# Fitting a nanobody to the helical face of a HEPN domain

An exposed valine sits at the heart of this site, on a helical surface where a small nonpolar patch is ringed by glutamates and arginines. The target is a bacterial HEPN domain-containing protein, and the binder is a nanobody.

Target sequence: MPAFHEHIAKAQSIERALMNLDDQNADLWDWIAVVAFYAALHWVDAFLATLGRHPLNHRSRGQLVAILPIYGDYVELYVLSRQARYDAGHLERDEAMRARDFLLPQIRQWVQRQISGVP

Starting nanobody: DVQLVESGGGLVQPGGSLRLSCAASGDGSRPYRMGWYRQAPGKQRELVATITRSGFISYADSVKGRFTISRDNAKNTVYLQMNSLRPEDTAVYYCNAAAVNRDMDYREYWGQGTLVTVSS

Predicted structure:
Amino acid sequence: MPAFHEHIAKAQSIERALMNLDDQNADLWDWIAVVAFYAALHWVDAFLATLGRHPLNHRSRGQLVAILPIYGDYVELYVLSRQARYDAGHLERDEAMRARDFLLPQIRQWVQRQISGVP
Amino acid sequence: DVQLVESGGGLVQPGGSLRLSCAASGDGSRPYRMGWYRQAPGKQRELVATITRSGFISYADSVKGRFTISRDNAKNTVYLQMNSLRPEDTAVYYCNAAAVNRDMDYREYWGQGTLVTVSS
Repeated sequence: MPAFHEHIAKAQSIERALMNLDDQNADLWDWIAVVAFYAALHWVDAFLATLGRHPLNHRSRGQLVAILPIYGDYVELYVLSRQARYDAGHLERDEAMRARDFLLPQIRQWVQRQISGVP
Repeated sequence: DVQLVESGGGLVQPGGSLRLSCAASGDGSRPYRMGWYRQAPGKQRELVATITRSGFISYADSVKGRFTISRDNAKNTVYLQMNSLRPEDTAVYYCNAAAVNRDMDYREYWGQGTLVTVSS
């Protein structure tokens, strides 16, 4: 499963980068949410790869995630990441921390439980 | 499409209170994040308060303890209770909504704004 291991490695790489973003810097709060979402995306793609599924866009991935228990967390994290990129305003710090410290870990931990037996 | 209609703005003395309402109507799913932004003359638009579909609430530091955001899901309406108003709260207040459908199409909606003036 090259795609599975590639997605795990990518998710972990993105999480390392996320840890280096200064959360006291208001200019970075929006980017923290964006980076958190893409880490979660690769965790989700790692899980989907164990099912033989390799979505190429947000639409097809969203349809697959819609039947999973993480759907609400995934969509909220997606919305925070889009607000950060498409609105001239900022997220507040607690919104960025929710993305990084709650929503992403909820998705990662669920995925980790699903894939714990995969070599 | 979704339409957002704000109401509740007006002129109030410092220390006074106002309640803003934003009703969402039209085609579309219930928004995942709704909130209030404001723009004073000559300034950038800034976030005031947001509430997500899951009930997570966030406030700008400048309004914490004075403003309360709430949501009536049955009416698809968000409210902003503004207490202890100050002259620096004078701005046009805009309702914002972020919605996502099952195809992950992200859309933002903005109201036309309601003016709040805090003046002696």

All structures and effects here were computed, not measured, with each mutant judged by comparing predicted interfaces. Residues are numbered sequentially along each chain, not by an antibody scheme.

In the starting model, CDR1 lay over that valine, target V79, and its neighbour V75. CDR2 faced target E76, D94, E95 and R98, while CDR3 stretched from target R59 across Y78 to Y86.

## 1. N101->D

Binder N101, in CDR3, had no steady contact with the target. Its replacement by aspartate was predicted to be deleterious. D101 found no partner either, but the pose shifted and binder R33 lost its salt bridge to target E95. The added charge may have acted indirectly.

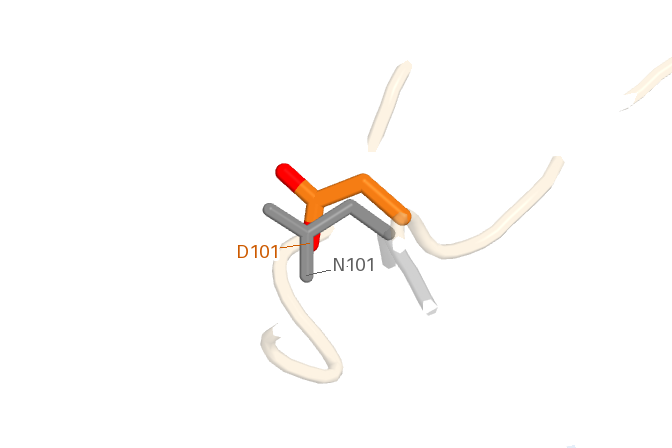
N101->D, with the old side chain gray and the new one orange; target residues, blue in close-ups, are too distant to appear here. Dashes in these pictures mark polar contacts in a single prediction; the discussion ignores those that don't recur across predictions.

## 2. N96->G + D103->Q + M104->I

In CDR3, N96 hydrogen-bonded to target Q83, D103 engaged target R59 and Q63, and M104 nestled among target H58, R59, G62, Y74 and Y78. The mutant underperformed the starting design in silico. G96 lost the hydrogen bond, Q103 met target R59 without a salt bridge, and I104 reached only target G62 and Y71. Any of these losses could have mattered.

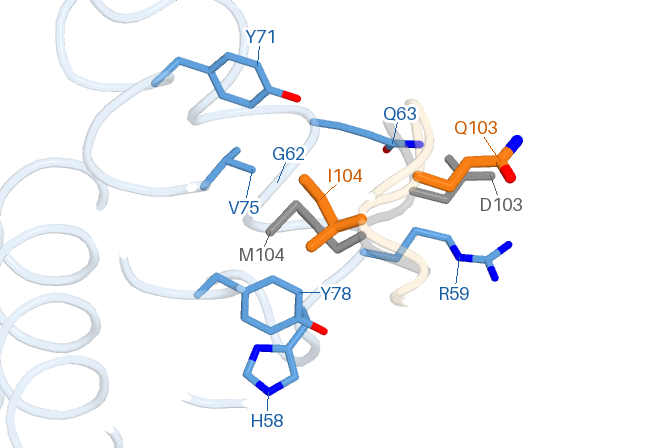
M104->I + D103->Q with target H58, R59, G62, Q63, Y71 and Y78.

## 3. S58->Y + Y59->L + M104->R

In CDR2, S58 hydrogen-bonded to target D94 and Y59 grazed target E92, while CDR3's M104 lay between target R59 and Y78. Predicted binding was sharply reduced, and no reliable pose emerged. An arginine beside target R59 might be repelled, though the CDR2 replacements could equally be responsible.

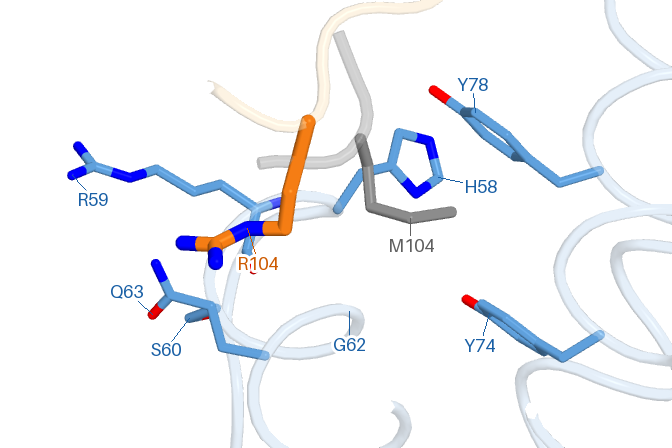
M104->R laid onto the earlier pose, near target H58, R59, Y74 and Y78.

## 4. T52->A

T52, in CDR2, rested against target E76 and hydrogen-bonded to it. Alanine was favored by the calculation, and this mutant became the best design so far. A52 only brushed the glutamate, while binder E108 gained a hydrogen bond to target Q83. Perhaps the threonine's bond had not repaid the cost of stripping water from a carboxylate.

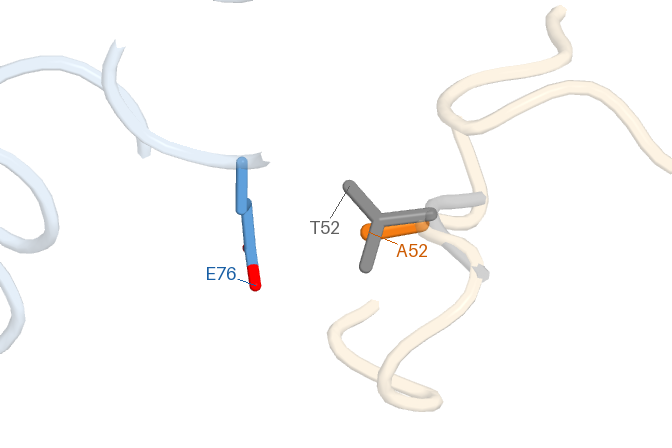
T52->A beside target E76.

## 5. R102->Y + D103->F + Y106->T

Within CDR3, R102 skimmed the surface around target G62, D103 paired with target R59, and Y106 lay against target V79, R82 and Y86 while hydrogen-bonding to Q83. The combination was predicted to diminish binding greatly. The nanobody could not be placed with confidence, plausibly because a salt bridge and a well-seated ring were removed together.

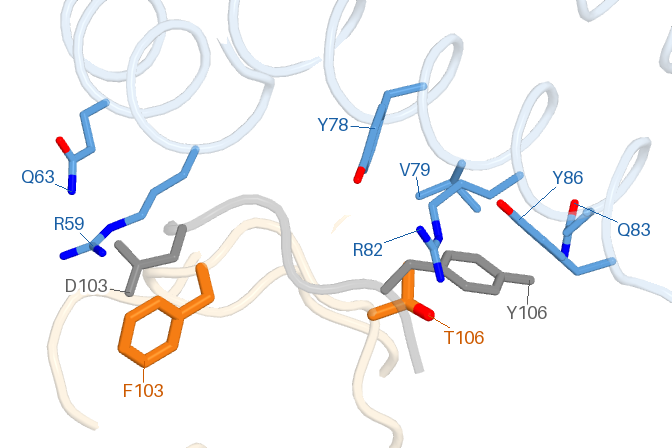
Y106->T + D103->F with target R59, Q63, V79, R82, Q83 and Y86.

## 6. Y32->W + R33->I + M34->T

In CDR1, Y32 covered target V75 and V79, R33 touched target V79 and Q83 and formed a salt bridge with E95, and M34 had no lasting contact. This mutant outperformed the best design so far in silico, and all three replacements were carried forward.

W32 kept both valines and extended to target Y71 and G72, while I33 settled on target V79 and L80. The R33 salt bridge and hydrogen bonds to target Q83 and D94 disappeared, but framework K64 paired with target D94. Fuller coverage of the nonpolar patch probably outweighed the polar losses, although no single replacement can be credited.

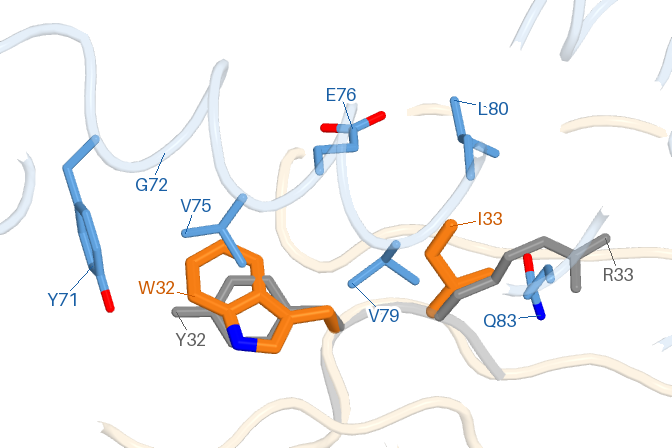
Y32->W + R33->I with target Y71, G72, V75, V79, L80 and Q83.

## 7. D103->E + Y106->A + E108->V

Binder D103 paired with target R59, Y106 spanned target V79, R82, Q83 and Y86, and E108 lightly touched the last two. The calculation strongly disfavored this mutant and gave no dependable pose. Loss of the ring is a likely contributor, since alanine cannot span that surface, but the other changes may have added to it.

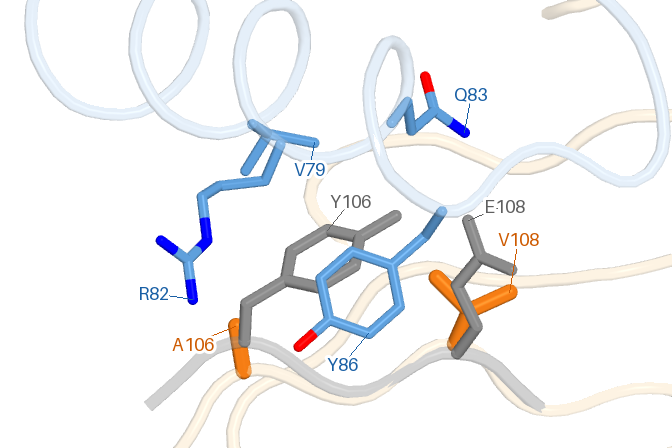
Y106->A + E108->V laid onto the earlier pose, with target V79, R82, Q83 and Y86.

## 8. N101->D

Binder N101 still lacked a steady partner when this replacement came up again. This time it was predicted to be neutral, and it was not kept. D101 also stayed clear of the target. The contrast with the first mutant suggests that its effect depended on the rest of the binder.

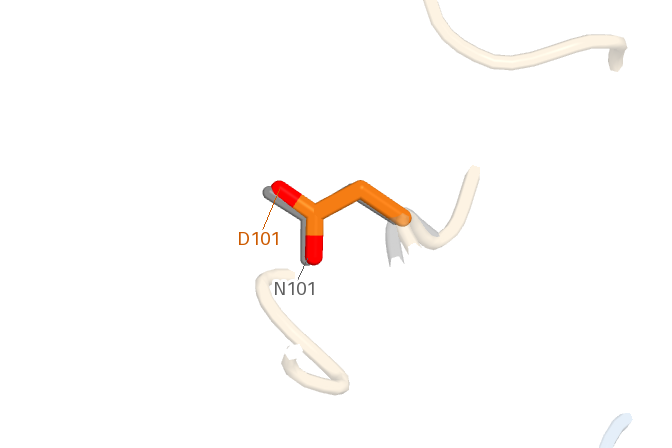
N101->D, with no target residue near enough to draw.

## 9. R30->T

R30, in CDR1, made no persistent contact with the target. With threonine there, predicted binding was essentially unchanged, and the best design so far stood. T30 was likewise out of contact, and a new hydrogen bond from binder E108 to the backbone of target A88 brought no evident benefit.

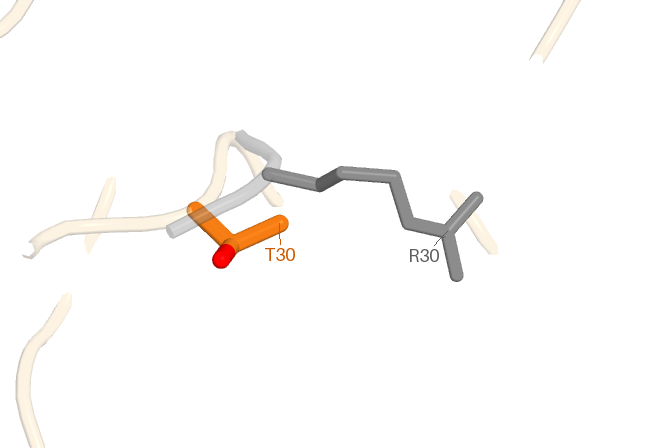
R30->T, with no target residue within drawing range.

## 10. W32->P

Binder W32 lay across target Y71, G72, V75 and V79. Proline was predicted to diminish binding. P32 held the valines but lost target Y71 and G72, which suggests that the reach of the indole was useful. Proline may also have constrained the CDR1 backbone.

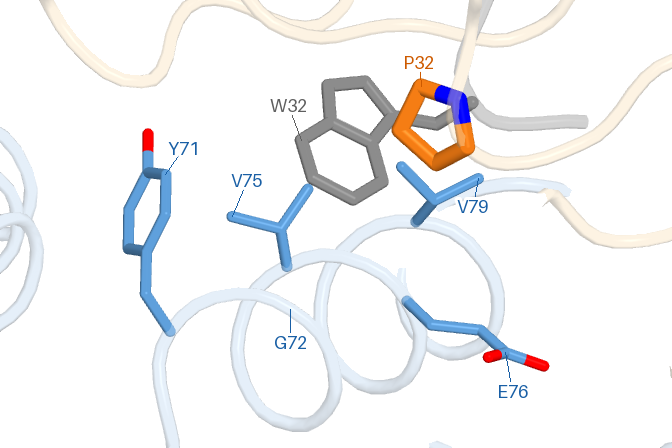
W32->P with target Y71, G72, V75, E76 and V79.

## 11. F56->S

F56, in CDR2, leaned on target D94, E95 and R98. The serine mutant underperformed in silico. S56 touched and hydrogen-bonded to target R98 but lost both acidic residues. Charged side chains have methylene groups that a ring can rest on, and a hydrogen bond apparently did not make up for that packing.

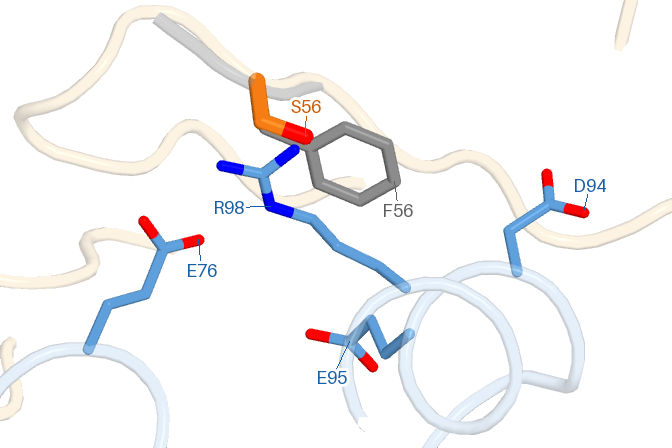
F56->S with target E76, D94, E95 and R98.

## 12. F56->L

The same binder ring, set against target D94, E95 and R98, was next replaced by leucine. This was predicted to be highly deleterious, and the model settled on no trustworthy pose. Hydrophobicity alone thus seems insufficient here, and a flat face may be what fits. The contacts do not explain why leucine fared worse than serine.

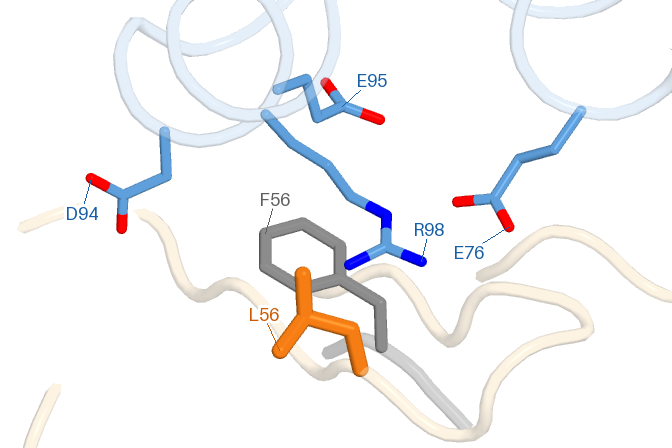
F56->L laid onto the earlier pose, with target E76, D94, E95 and R98.

## 13. S58->R + Y59->W + Y106->W

Binder S58 sat against target E95, Y59 grazed target E92, and Y106 occupied the surface from target V79 to Y86. Predicted binding was greatly reduced, leaving the nanobody's placement uncertain. Every new side chain was larger than the old, so crowding is plausible, but it cannot be traced to one position.

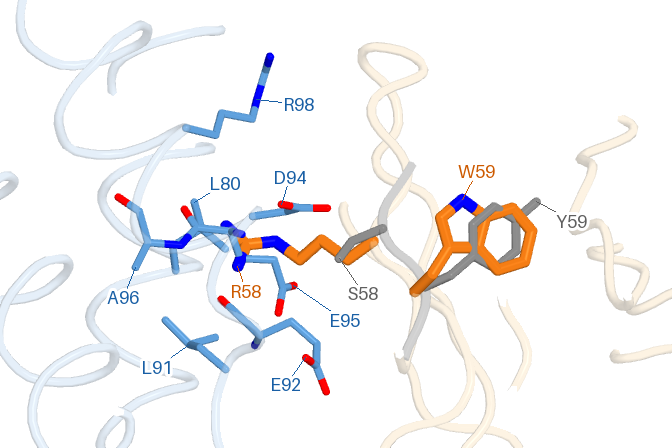
S58->R + Y59->W laid onto the earlier pose, near target E92, D94, E95 and R98.

## 14. Y106->D

Here binder Y106, in contact with target V79, R82, Q83 and Y86, was replaced on its own. Aspartate was heavily disfavored by the calculation, and no credible complex formed. Although an acid might have paired with target R82, this surface appears to need a broad ring more than a complementary charge.

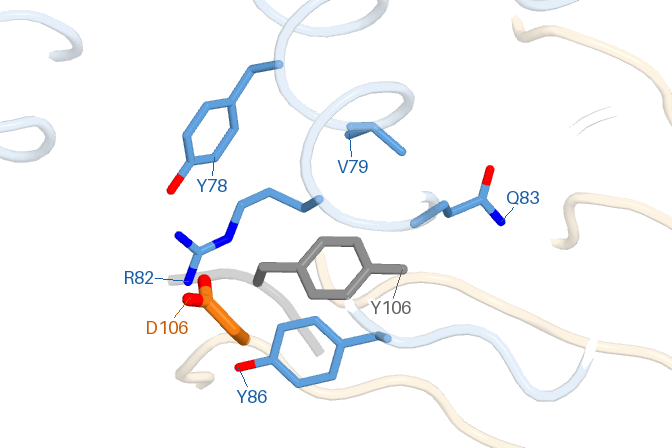
Y106->D laid onto the earlier pose, with target Y78, V79, R82, Q83 and Y86.

## 15. S54->E

S54, in CDR2, hydrogen-bonded to both target E76 and R98. The glutamate mutant underperformed by a wide margin in silico and had no well-defined pose. A small hydroxyl can donate to an acid and accept from an arginine, whereas a longer, negative side chain probably crowded the spot and repelled target E76.

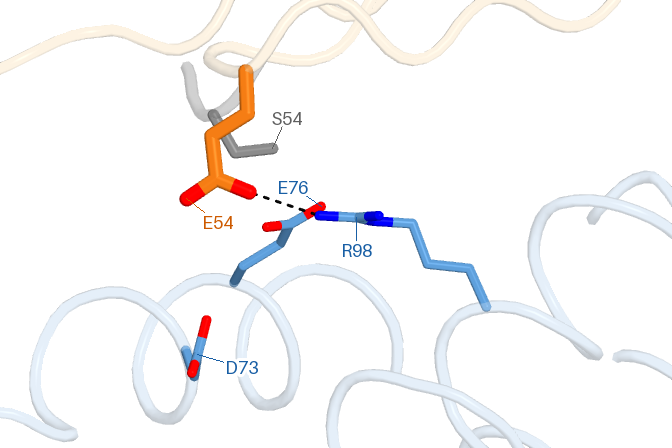
S54->E with target D73, E76 and R98.

## 16. R30->T + P31->I + R107->T

Neither R30 and P31 in CDR1 nor R107 in CDR3 had steady contact with the target. Together, the replacements were predicted to boost binding, and all were carried forward. The new residues made no steady contacts either, so the interface offers no direct explanation. R30->T alone had been neutral, which points to the other two or to the combination, perhaps acting through loop shape or overall charge.

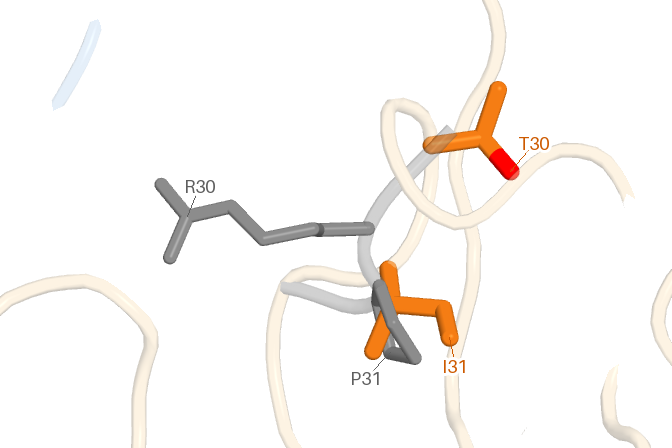
R30->T + P31->I, with the old binder laid onto the new pose and no target residue close enough to show.

## 17. I33->F + F56->L + Y106->V

Binder I33 touched target V79 and L80, F56 met target D94, E95 and R98, and Y106 covered target V79, R82, Q83 and Y86. This set was predicted to be strongly deleterious. F33 kept its partners and added target E76, but L56 retained only target R98, and V106 met target Y78 instead of the tyrosine's partners. Binder W32 and V100 also lost target V79. The result fits the earlier cost of removing either ring, though F33 may have displaced its neighbours too.

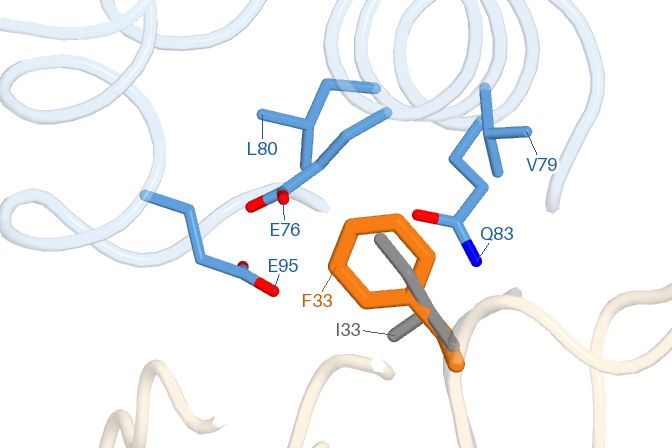
I33->F with target E76, V79, L80, Q83 and E95.

## 18. Y106->F

This replacement removed only the hydroxyl of binder Y106, whose partners were still target V79, R82, Q83 and Y86. It was predicted to be neutral, and tyrosine stayed. F106 kept all of those but Y86, implying that the ring supplied most of this position's contribution.

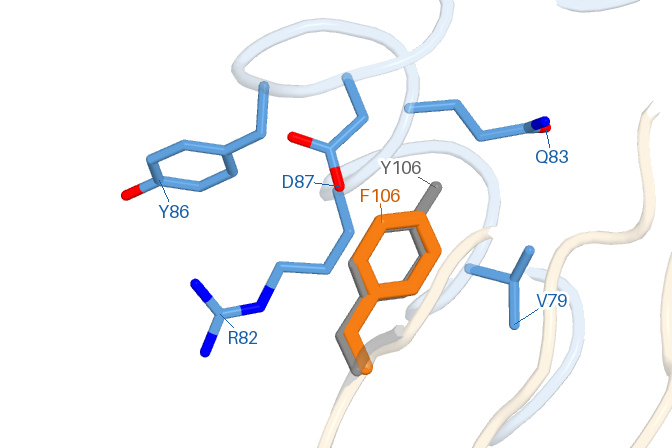
Y106->F with target V79, R82, Q83, Y86 and D87.

## 19. A98->V + D105->E + Y106->R

In CDR3, A98 rested on target Q83, D105 brushed target R59, and Y106 bridged the stretch from target V79 to Y86. Predicted binding was reduced. R106 hydrogen-bonded to target Q83 and touched Y86, and E105 had no steady partner. V98 met target V79, which binder W32 and V100 both lost. Arginine's flat guanidinium group may have partly stood in for the ring, though the accompanying replacements blur that reading.

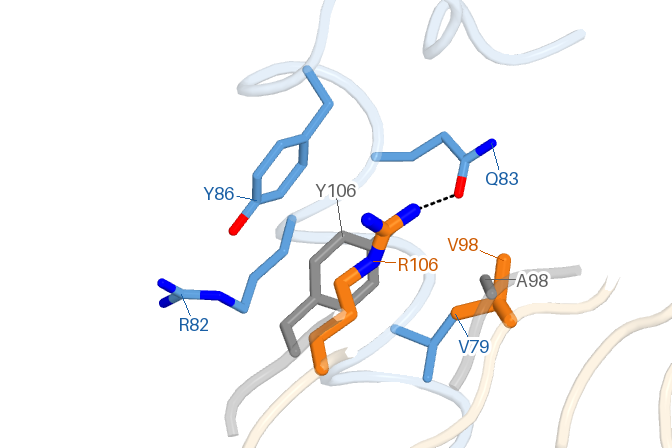
Y106->R + A98->V with target V79, R82, Q83 and Y86.

## The final design and what this target wants

The best design overall was mutant 16, which far outperformed the starting nanobody in silico. It combined T52->A, Y32->W + R33->I + M34->T, and R30->T + P31->I + R107->T.

Final sequence: DVQLVESGGGLVQPGGSLRLSCAASGDGSTIWITGWYRQAPGKQRELVATIARSGFISYADSVKGRFTISRDNAKNTVYLQMNSLRPEDTAVYYCNAAAVNRDMDYTEYWGQGTLVTVSS

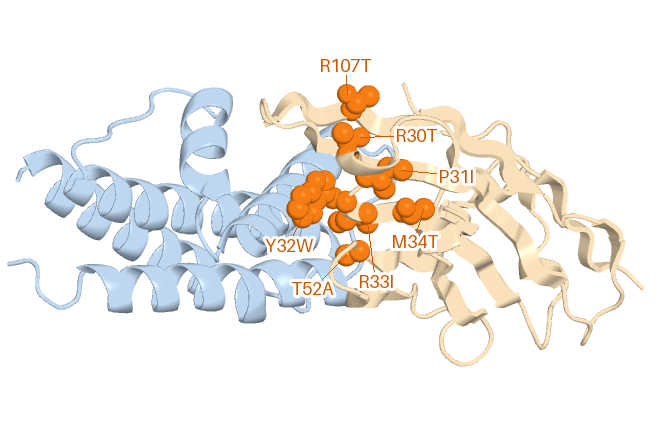
The final complex, with the target pale blue, the binder pale orange and the side chains that differ from the start as orange spheres.

The predictions favor a nonpolar centre over target V75, V79 and L80, formed by a broad aromatic at binder position 32 alongside aliphatic I33 and V100. On either side they favor a six-membered ring: phenylalanine at binder position 56 against target D94, E95 and R98, and tyrosine or phenylalanine at position 106 against target V79, R82 and Q83.

Near target E76, small binder residues are preferred, with alanine at 52 and a hydrogen-bonding serine at 54. At the far end, binder D103 and flexible M104 engage the region around target R59 and Y78. They look worth keeping, although they were only ever replaced in combination with other residues.

The calculations argue against removing either flanking ring, putting proline at binder position 32, or placing glutamate at 54. Less certainly, they also disfavor bulk at binder position 58. Loop residues outside the interface remain worth varying, since they shifted predicted binding in both directions.